User: The target is a DUF2190 family protein from Hydrogenothermaceae.

Target sequence: MLRYDRDDRVLIKNTGTSDIAANSLVKVGNWVGVAYTDIPAGQEGIIMTRGVFELPVADPTVAIASGDLLQYDGNGGVKPYDSTDTANPKIGKAFAEKIAGETTVLVTLMPELY

Starting nanobody, numbered sequentially along the chain: QVQLQESGGGLVQAGGSLRLSCAVSGSLSDFIALDWYRQAPGKQRELVASLPGQNLIYYADSVKGRFTITRDNAKNTVYLQMNSLKPEDTAVYYCHAKEYSRFYGGRGPGYWGQGTQVTVSS

Predicted complex (target, then binder):
Amino acid sequence: MLRYDRDDRVLIKNTGTSDIAANSLVKVGNWVGVAYTDIPAGQEGIIMTRGVFELPVADPTVAIASGDLLQYDGNGGVKPYDSTDTANPKIGKAFAEKIAGETTVLVTLMPELY
Amino acid sequence: QVQLQESGGGLVQAGGSLRLSCAVSGSLSDFIALDWYRQAPGKQRELVASLPGQNLIYYADSVKGRFTITRDNAKNTVYLQMNSLKPEDTAVYYCHAKEYSRFYGGRGPGYWGQGTQVTVSS
Repeated sequence: MLRYDRDDRVLIKNTGTSDIAANSLVKVGNWVGVAYTDIPAGQEGIIMTRGVFELPVADPTVAIASGDLLQYDGNGGVKPYDSTDTANPKIGKAFAEKIAGETTVLVTLMPELY
Repeated sequence: QVQLQESGGGLVQAGGSLRLSCAVSGSLSDFIALDWYRQAPGKQRELVASLPGQNLIYYADSVKGRFTITRDNAKNTVYLQMNSLKPEDTAVYYCHAKEYSRFYGGRGPGYWGQGTQVTVSS
């Protein structure tokens, strides 16, 4: 038995028909995280559900302030929280400012939000 | 260290088409974003099209429906197909690539090509 449990790495099964690329943000079941390795369709792999990651944004034109609440966009990226989107989970907060025109944002992943 | 080389620019009549290419030294899967920017004289550089992550595509409103960004992972090349060109599309077009960060809390480095001129005459 481990004296110290890590809760930031979660084993998931890729039940989809497409491979999951390493470093991509994915939603598998009720988990959202960053793939640690490639996870072929039908196979198991690890996603990281906590930590600070540079992740792609759904809309580069939108500025995001540090600390803004962020939501999964449904397709491997992030967007500012939109209370009318009930299909996608809140996933964390912006770890730093993203100015308009940038294609990525630093995100601290917070599984407690979903 | 990462090198980007654009090609395919030139002079074209309005309504015409051009295909820009960006050869990348390295695997395209190493980049969190692969982008095309443009800069017209006297204007700020603007994002034209982007492939953020592995699955997302972005186009500026001014080019939607006319421009198409694609990638060829086997050739490590990013393309910008530009159709129905207008004089307003005249600019230097730049390829940009941003690596995935290798560090917790850090950003990946970005790399620029030298640019290729596109000139659209009326």

Advisor: The structures here are computed, and every judgment about binding rests on those predicted interfaces rather than on measurement.

User: Does G to Y at position 108 make this nanobody a better binder?

Advisor: No, it is predicted to be far worse. G108 in CDR3 hydrogen-bonds through its backbone to target E54, and with tyrosine there is no reliable model of the complex. The site may need glycine's small size or backbone freedom. The starting design remains the reference.

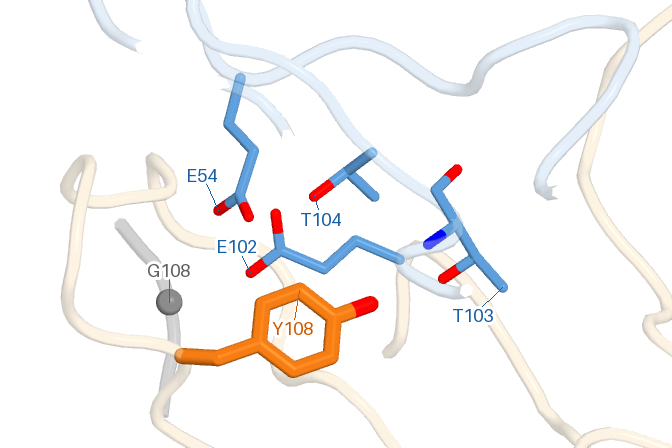
G to Y at 108, overlaid on the earlier pose near target E54, E102, T103 and T104, with the old side chain gray, the new one orange and target residues blue. Only one of the repeated predictions is pictured each time, with dashes for its possible hydrogen bonds; the text counts only contacts that most of the models share.

User: Would you expect A to S at position 33 to help it engage the target?

Advisor: Yes, it should help. A33 in CDR1 only grazes target T103, whereas serine hydrogen-bonds to it, so a small added hydroxyl probably explains the gain. Elsewhere, binder Y104 picks up target M48, and binder L56 leaves target P56. This candidate becomes the reference.

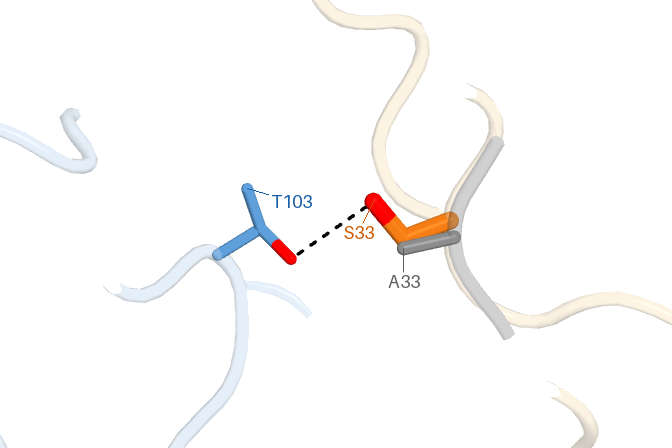
A to S at 33, beside target T103.

User: Does N to H at position 55 strengthen the nanobody's hold?

Advisor: No, predicted binding stays roughly where it was. N55 in CDR2 makes a backbone hydrogen bond to target N75, which histidine merely brushes. That bond seems dispensable. The reference keeps N55.

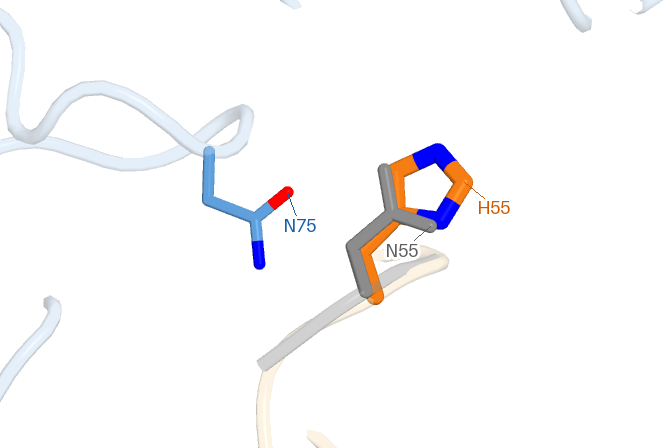
N to H at 55, beside target N75.

User: How does Y to G at position 100 compare with the reference in affinity?

Advisor: It falls short in the prediction. Y100 in CDR3 rests against target N23, while glycine only skims target E54. Binder S101 and R102 gain hydrogen bonds to E54 and N23, respectively, but binder Y104 loses target M48 and F53, and binder G105 loses its backbone bond to target V52. The ring may help organize the loop, and it stays.

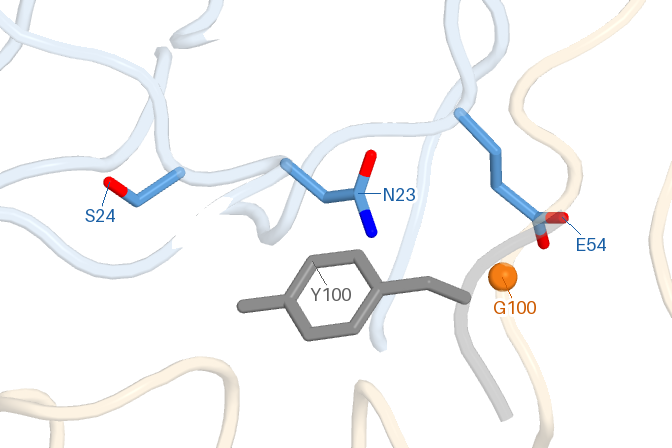
Y to G at 100, with target N23, S24 and E54.

User: Do I to V at position 32 and Y to F at position 100 make a better binder?

Advisor: No, a worse one is predicted, so neither is kept. I32 in CDR1 lies against target E54, L55, P56 and T104, and the shorter valine reaches only L55 and T104. Phenylalanine still meets target N23 but lacks the hydroxyl. Either loss could be responsible.

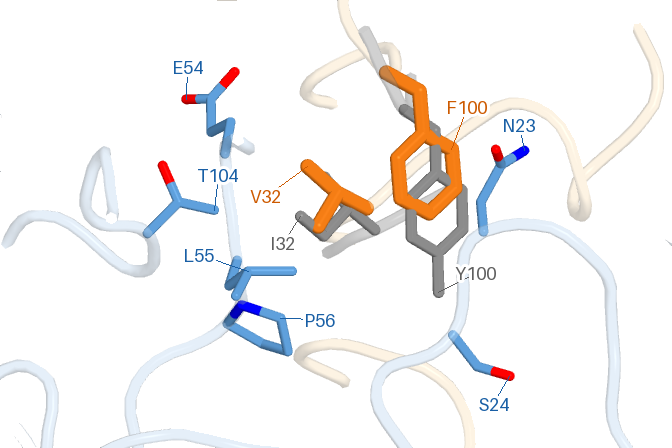
I to V at 32 and Y to F at 100, with target N23, S24, E54, L55, P56 and T104.

User: Would you expect R to G at position 102 to help engagement?

Advisor: No, it should hinder it greatly. Neither residue at this CDR3 position touches the target consistently, so direct contacts don't explain it. Binder Y104 loses target M48 and F53, and binder R107 trades packing on target E54 for a salt bridge with target E102. Glycine may let the loop rearrange. The reference keeps its arginine.

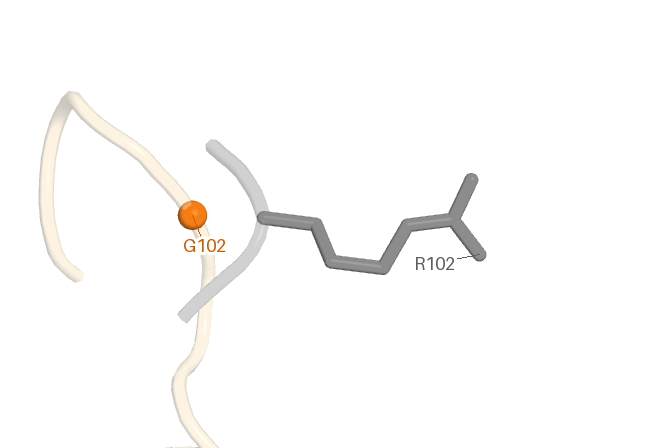
R to G at 102, with no target residue close enough to draw.

User: Do Y to N at position 100 and G to R at position 105 strengthen its hold?

Advisor: No, predicted binding gets weaker. Asparagine hardly reaches target N23, where tyrosine packs. G105 in CDR3 pairs backbone to backbone with target V52, but arginine makes no lasting contact. Either change could account for the decline, and both are dropped.

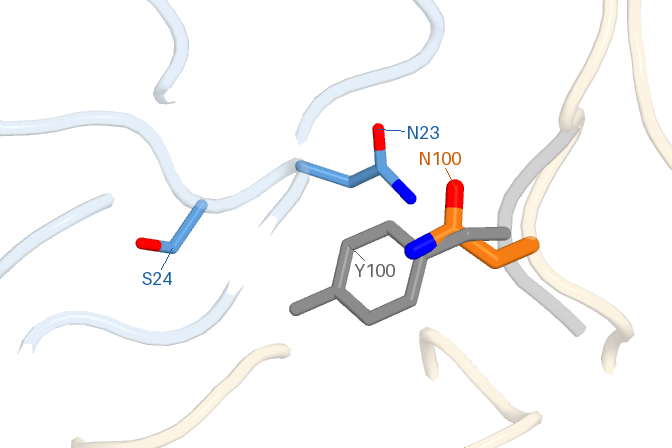
Y to N at 100, with target N23 and S24.

User: How does the candidate with N to H at position 55 and Y to R at position 104 compare in affinity?

Advisor: It is predicted to outperform the reference. Y104 in CDR3 lies against target M48 and F53. Arginine keeps F53 and adds a salt bridge with target D8, although it approaches the target's positive R6 and R9. H55 again just grazes target N75, and binder L56 gains target D73. Since histidine alone makes little difference, arginine is the likelier cause. Both changes enter the reference.

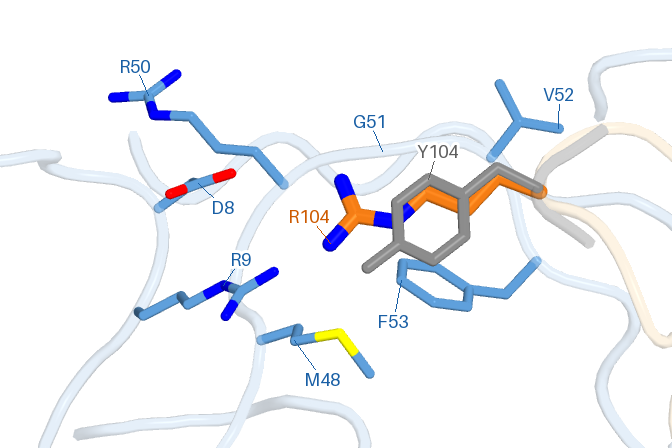
Y to R at 104, with target D8, R9, M48, V52 and F53.

User: Do I to A at position 32 and G to Y at position 105 make a better binder?

Advisor: No, the modelled binder is worse, and its pose shifts. Alanine keeps target E54 but loses L55, P56 and T104. Tyrosine gives up glycine's backbone bond to target V52 and finds no stable partner. Lost packing, the lost bond or both may unseat the nanobody. Neither change is kept.

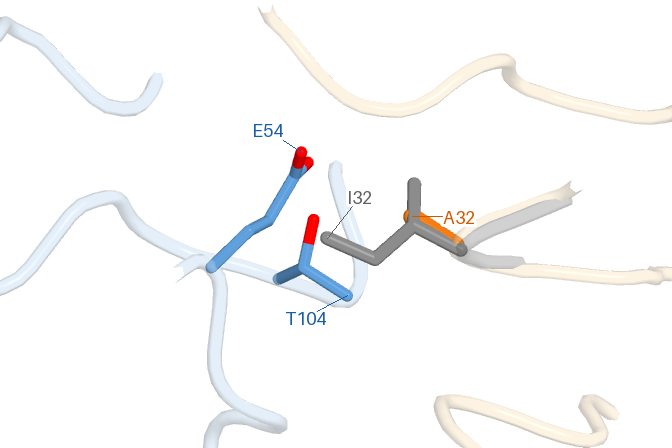
I to A at 32, with target E54 and T104 and the old binder overlaid on the new pose.

User: Would you expect Y to F at position 58 and Y to K at position 100 to help engagement?

Advisor: No, they should hinder it. In CDR2, phenylalanine covers target P60 and T61 just as tyrosine does. Lysine replaces the packing on target N23 with a hydrogen bond to the backbone of target A22. Position 100 is the likelier culprit, though this pair cannot settle that. Both tyrosines stay.

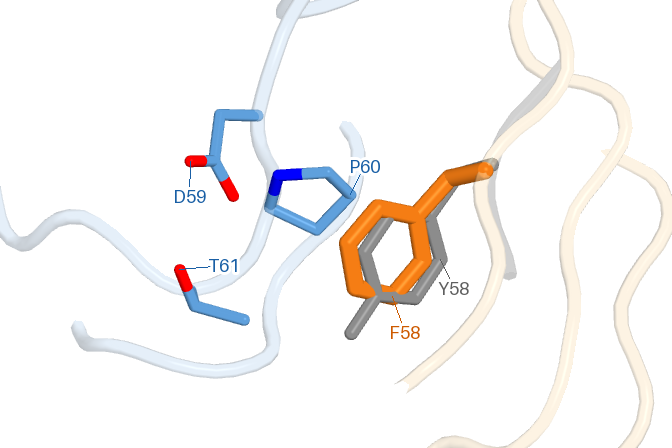
Y to F at 58, with target D59, P60 and T61.

User: Does D to E at position 35 strengthen its hold?

Advisor: No, computed binding is about the same. Aspartate at this CDR1 position scarcely reaches target T103, while the longer glutamate packs against it. That extra reach apparently adds little, and D35 stays.

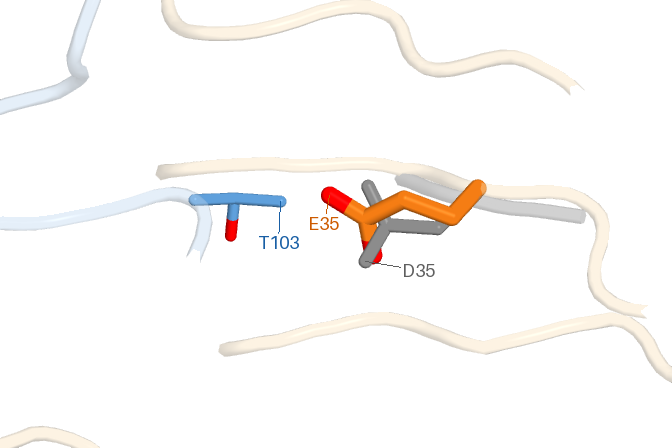
D to E at 35, beside target T103.

User: How do R to N at position 104 and R to H at position 107 compare with the reference in affinity?

Advisor: They fall far short in the prediction, with no dependable placement on the target. In the reference, R104 pairs with target D8 and lies on F53, while R107, also in CDR3, packs against target E54 and L106. Both replacements are shorter and largely uncharged, so lost reach or charge may matter, but their effects cannot be separated. Both arginines stay.

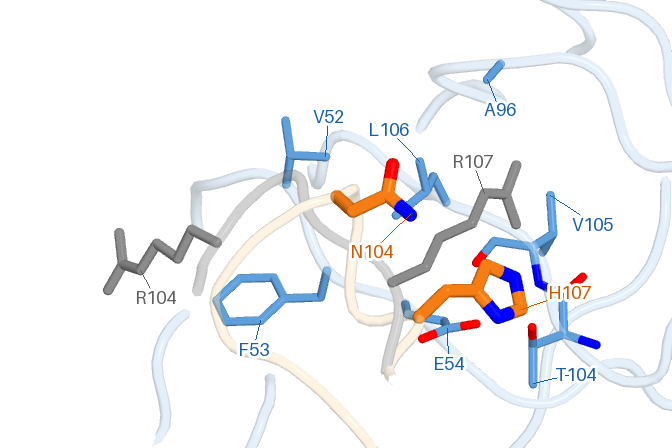
R to N at 104 and R to H at 107, overlaid on the earlier pose near target V52, F53, E54 and L106.

User: Do S to T at position 33 and G to P at position 105 make a better binder?

Advisor: No, a much worse one is predicted. Threonine loses serine's hydrogen bond to target T103, only brushing it and T104. Proline touches target V52 and F95 but lacks a backbone NH, and glycine's bond to V52 disappears. Binder R104 also loses its salt bridge with target D8. Either change could be at fault, and neither is kept.

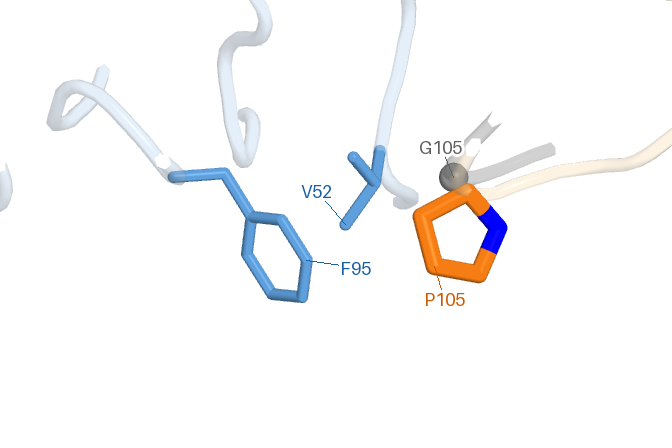
G to P at 105, with target V52 and F95.

User: Would you expect Y to Q at position 100 to help engagement?

Advisor: No, it should hinder it badly. Glutamine still packs against target N23, and binder L56 exchanges target D73 for P56, so the contacts don't explain so large a drop. Tyrosine's bulk may support the loop in ways that touching N23 alone cannot. Y100 stays.

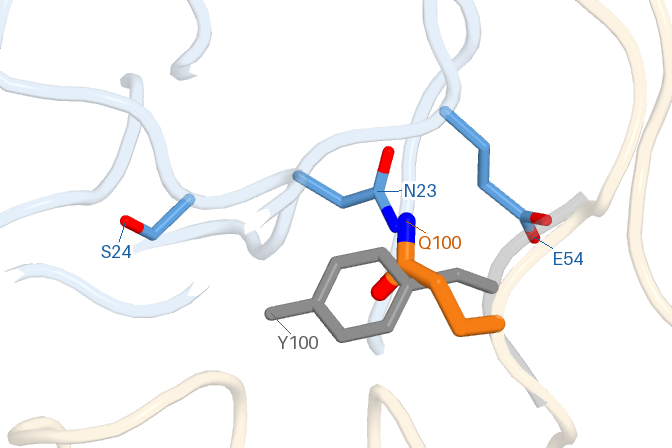
Y to Q at 100, with target N23, S24 and E54.

User: Does K to Q at position 98 strengthen its hold?

Advisor: No, predicted binding gets far weaker. K98 in CDR3 forms a salt bridge with target E54 and packs against it and target T104. With neutral glutamine, no convincing complex emerges, suggesting that this charge pair anchors the interface. K98 stays.

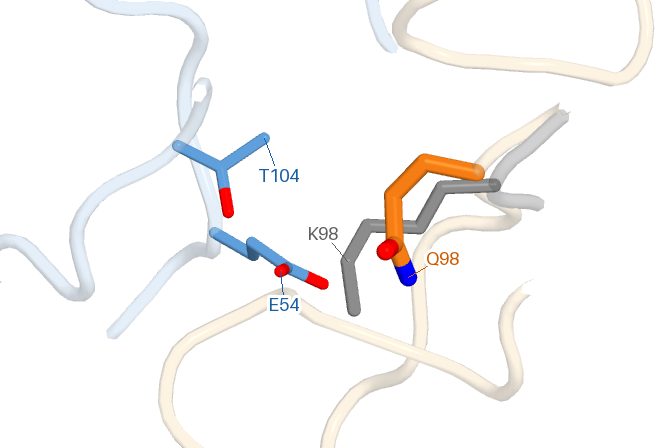
K to Q at 98, overlaid on the earlier pose near target E54 and T104.

User: How does P to I at position 52 compare with the reference in affinity?

Advisor: It outperforms the reference in the prediction. P52 in CDR2 makes only glancing contact with target P56, V57 and T103. Isoleucine packs against P56, P60 and T103, probably because its branched, nonpolar side chain fills this patch better. Binder H55 settles against target N75, while binder L56 leaves target D73. This candidate becomes the reference.

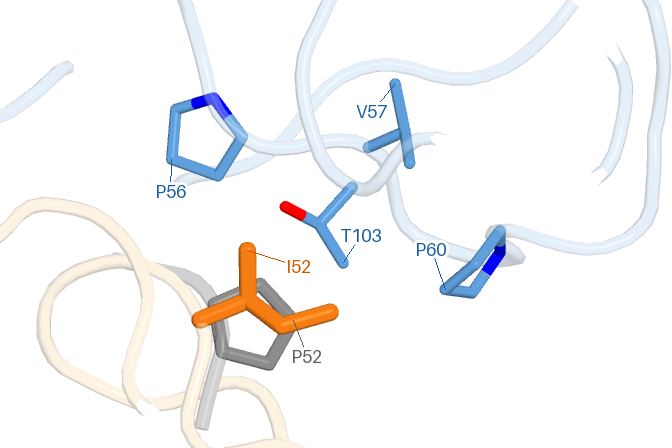
P to I at 52, with target P56, V57, P60 and T103.

User: Which design is best overall?

Advisor: The one carrying A to S at position 33, P to I at position 52, N to H at position 55 and Y to R at position 104. It is predicted to bind far better than the starting nanobody, with a confidently modelled interface.

Its sequence is: QVQLQESGGGLVQAGGSLRLSCAVSGSLSDFISLDWYRQAPGKQRELVASLIGQHLIYYADSVKGRFTITRDNAKNTVYLQMNSLKPEDTAVYYCHAKEYSRFRGGRGPGYWGQGTQVTVSS

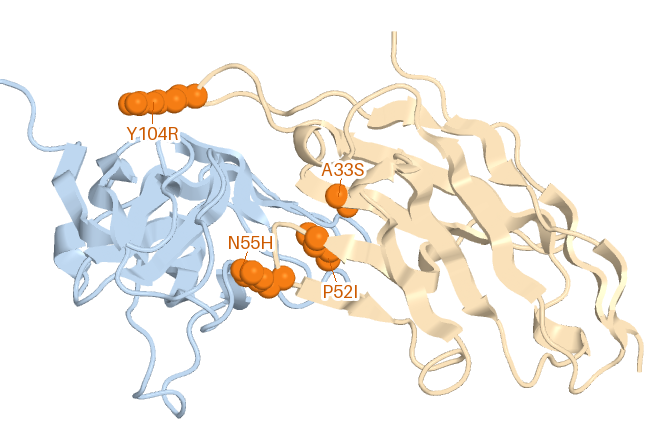
The whole final complex, with the target pale blue, the binder pale orange and side chains that differ from the start as orange spheres.

User: What does this target want from a binder?

Advisor: The predictions favor a binder gathered around target E54, with positive K98 forming a salt bridge, R107 packing alongside and G108 bonding through its backbone. Along the same strand, they favor glycine at binder 105 against target V52, and arginine at binder 104, lying on target F53 and reaching D8.

Around target P56 and P60, they favor nonpolar bulk from binder I32 and I52, supported by L47, L56 and the ring of Y58. Target T103 suits a small hydroxyl at binder 33, and target N23 suits tyrosine at binder 100. Binder 55 tolerates asparagine or histidine, and 35 either acidic residue.

The predictions argue against neutralizing K98, adding bulk at G108, replacing Y100, or putting glycine at binder 102, even though that position has no steady target contact. Shrinking I32 and replacing G105 or R107 also look unfavorable, but that evidence comes only from paired changes.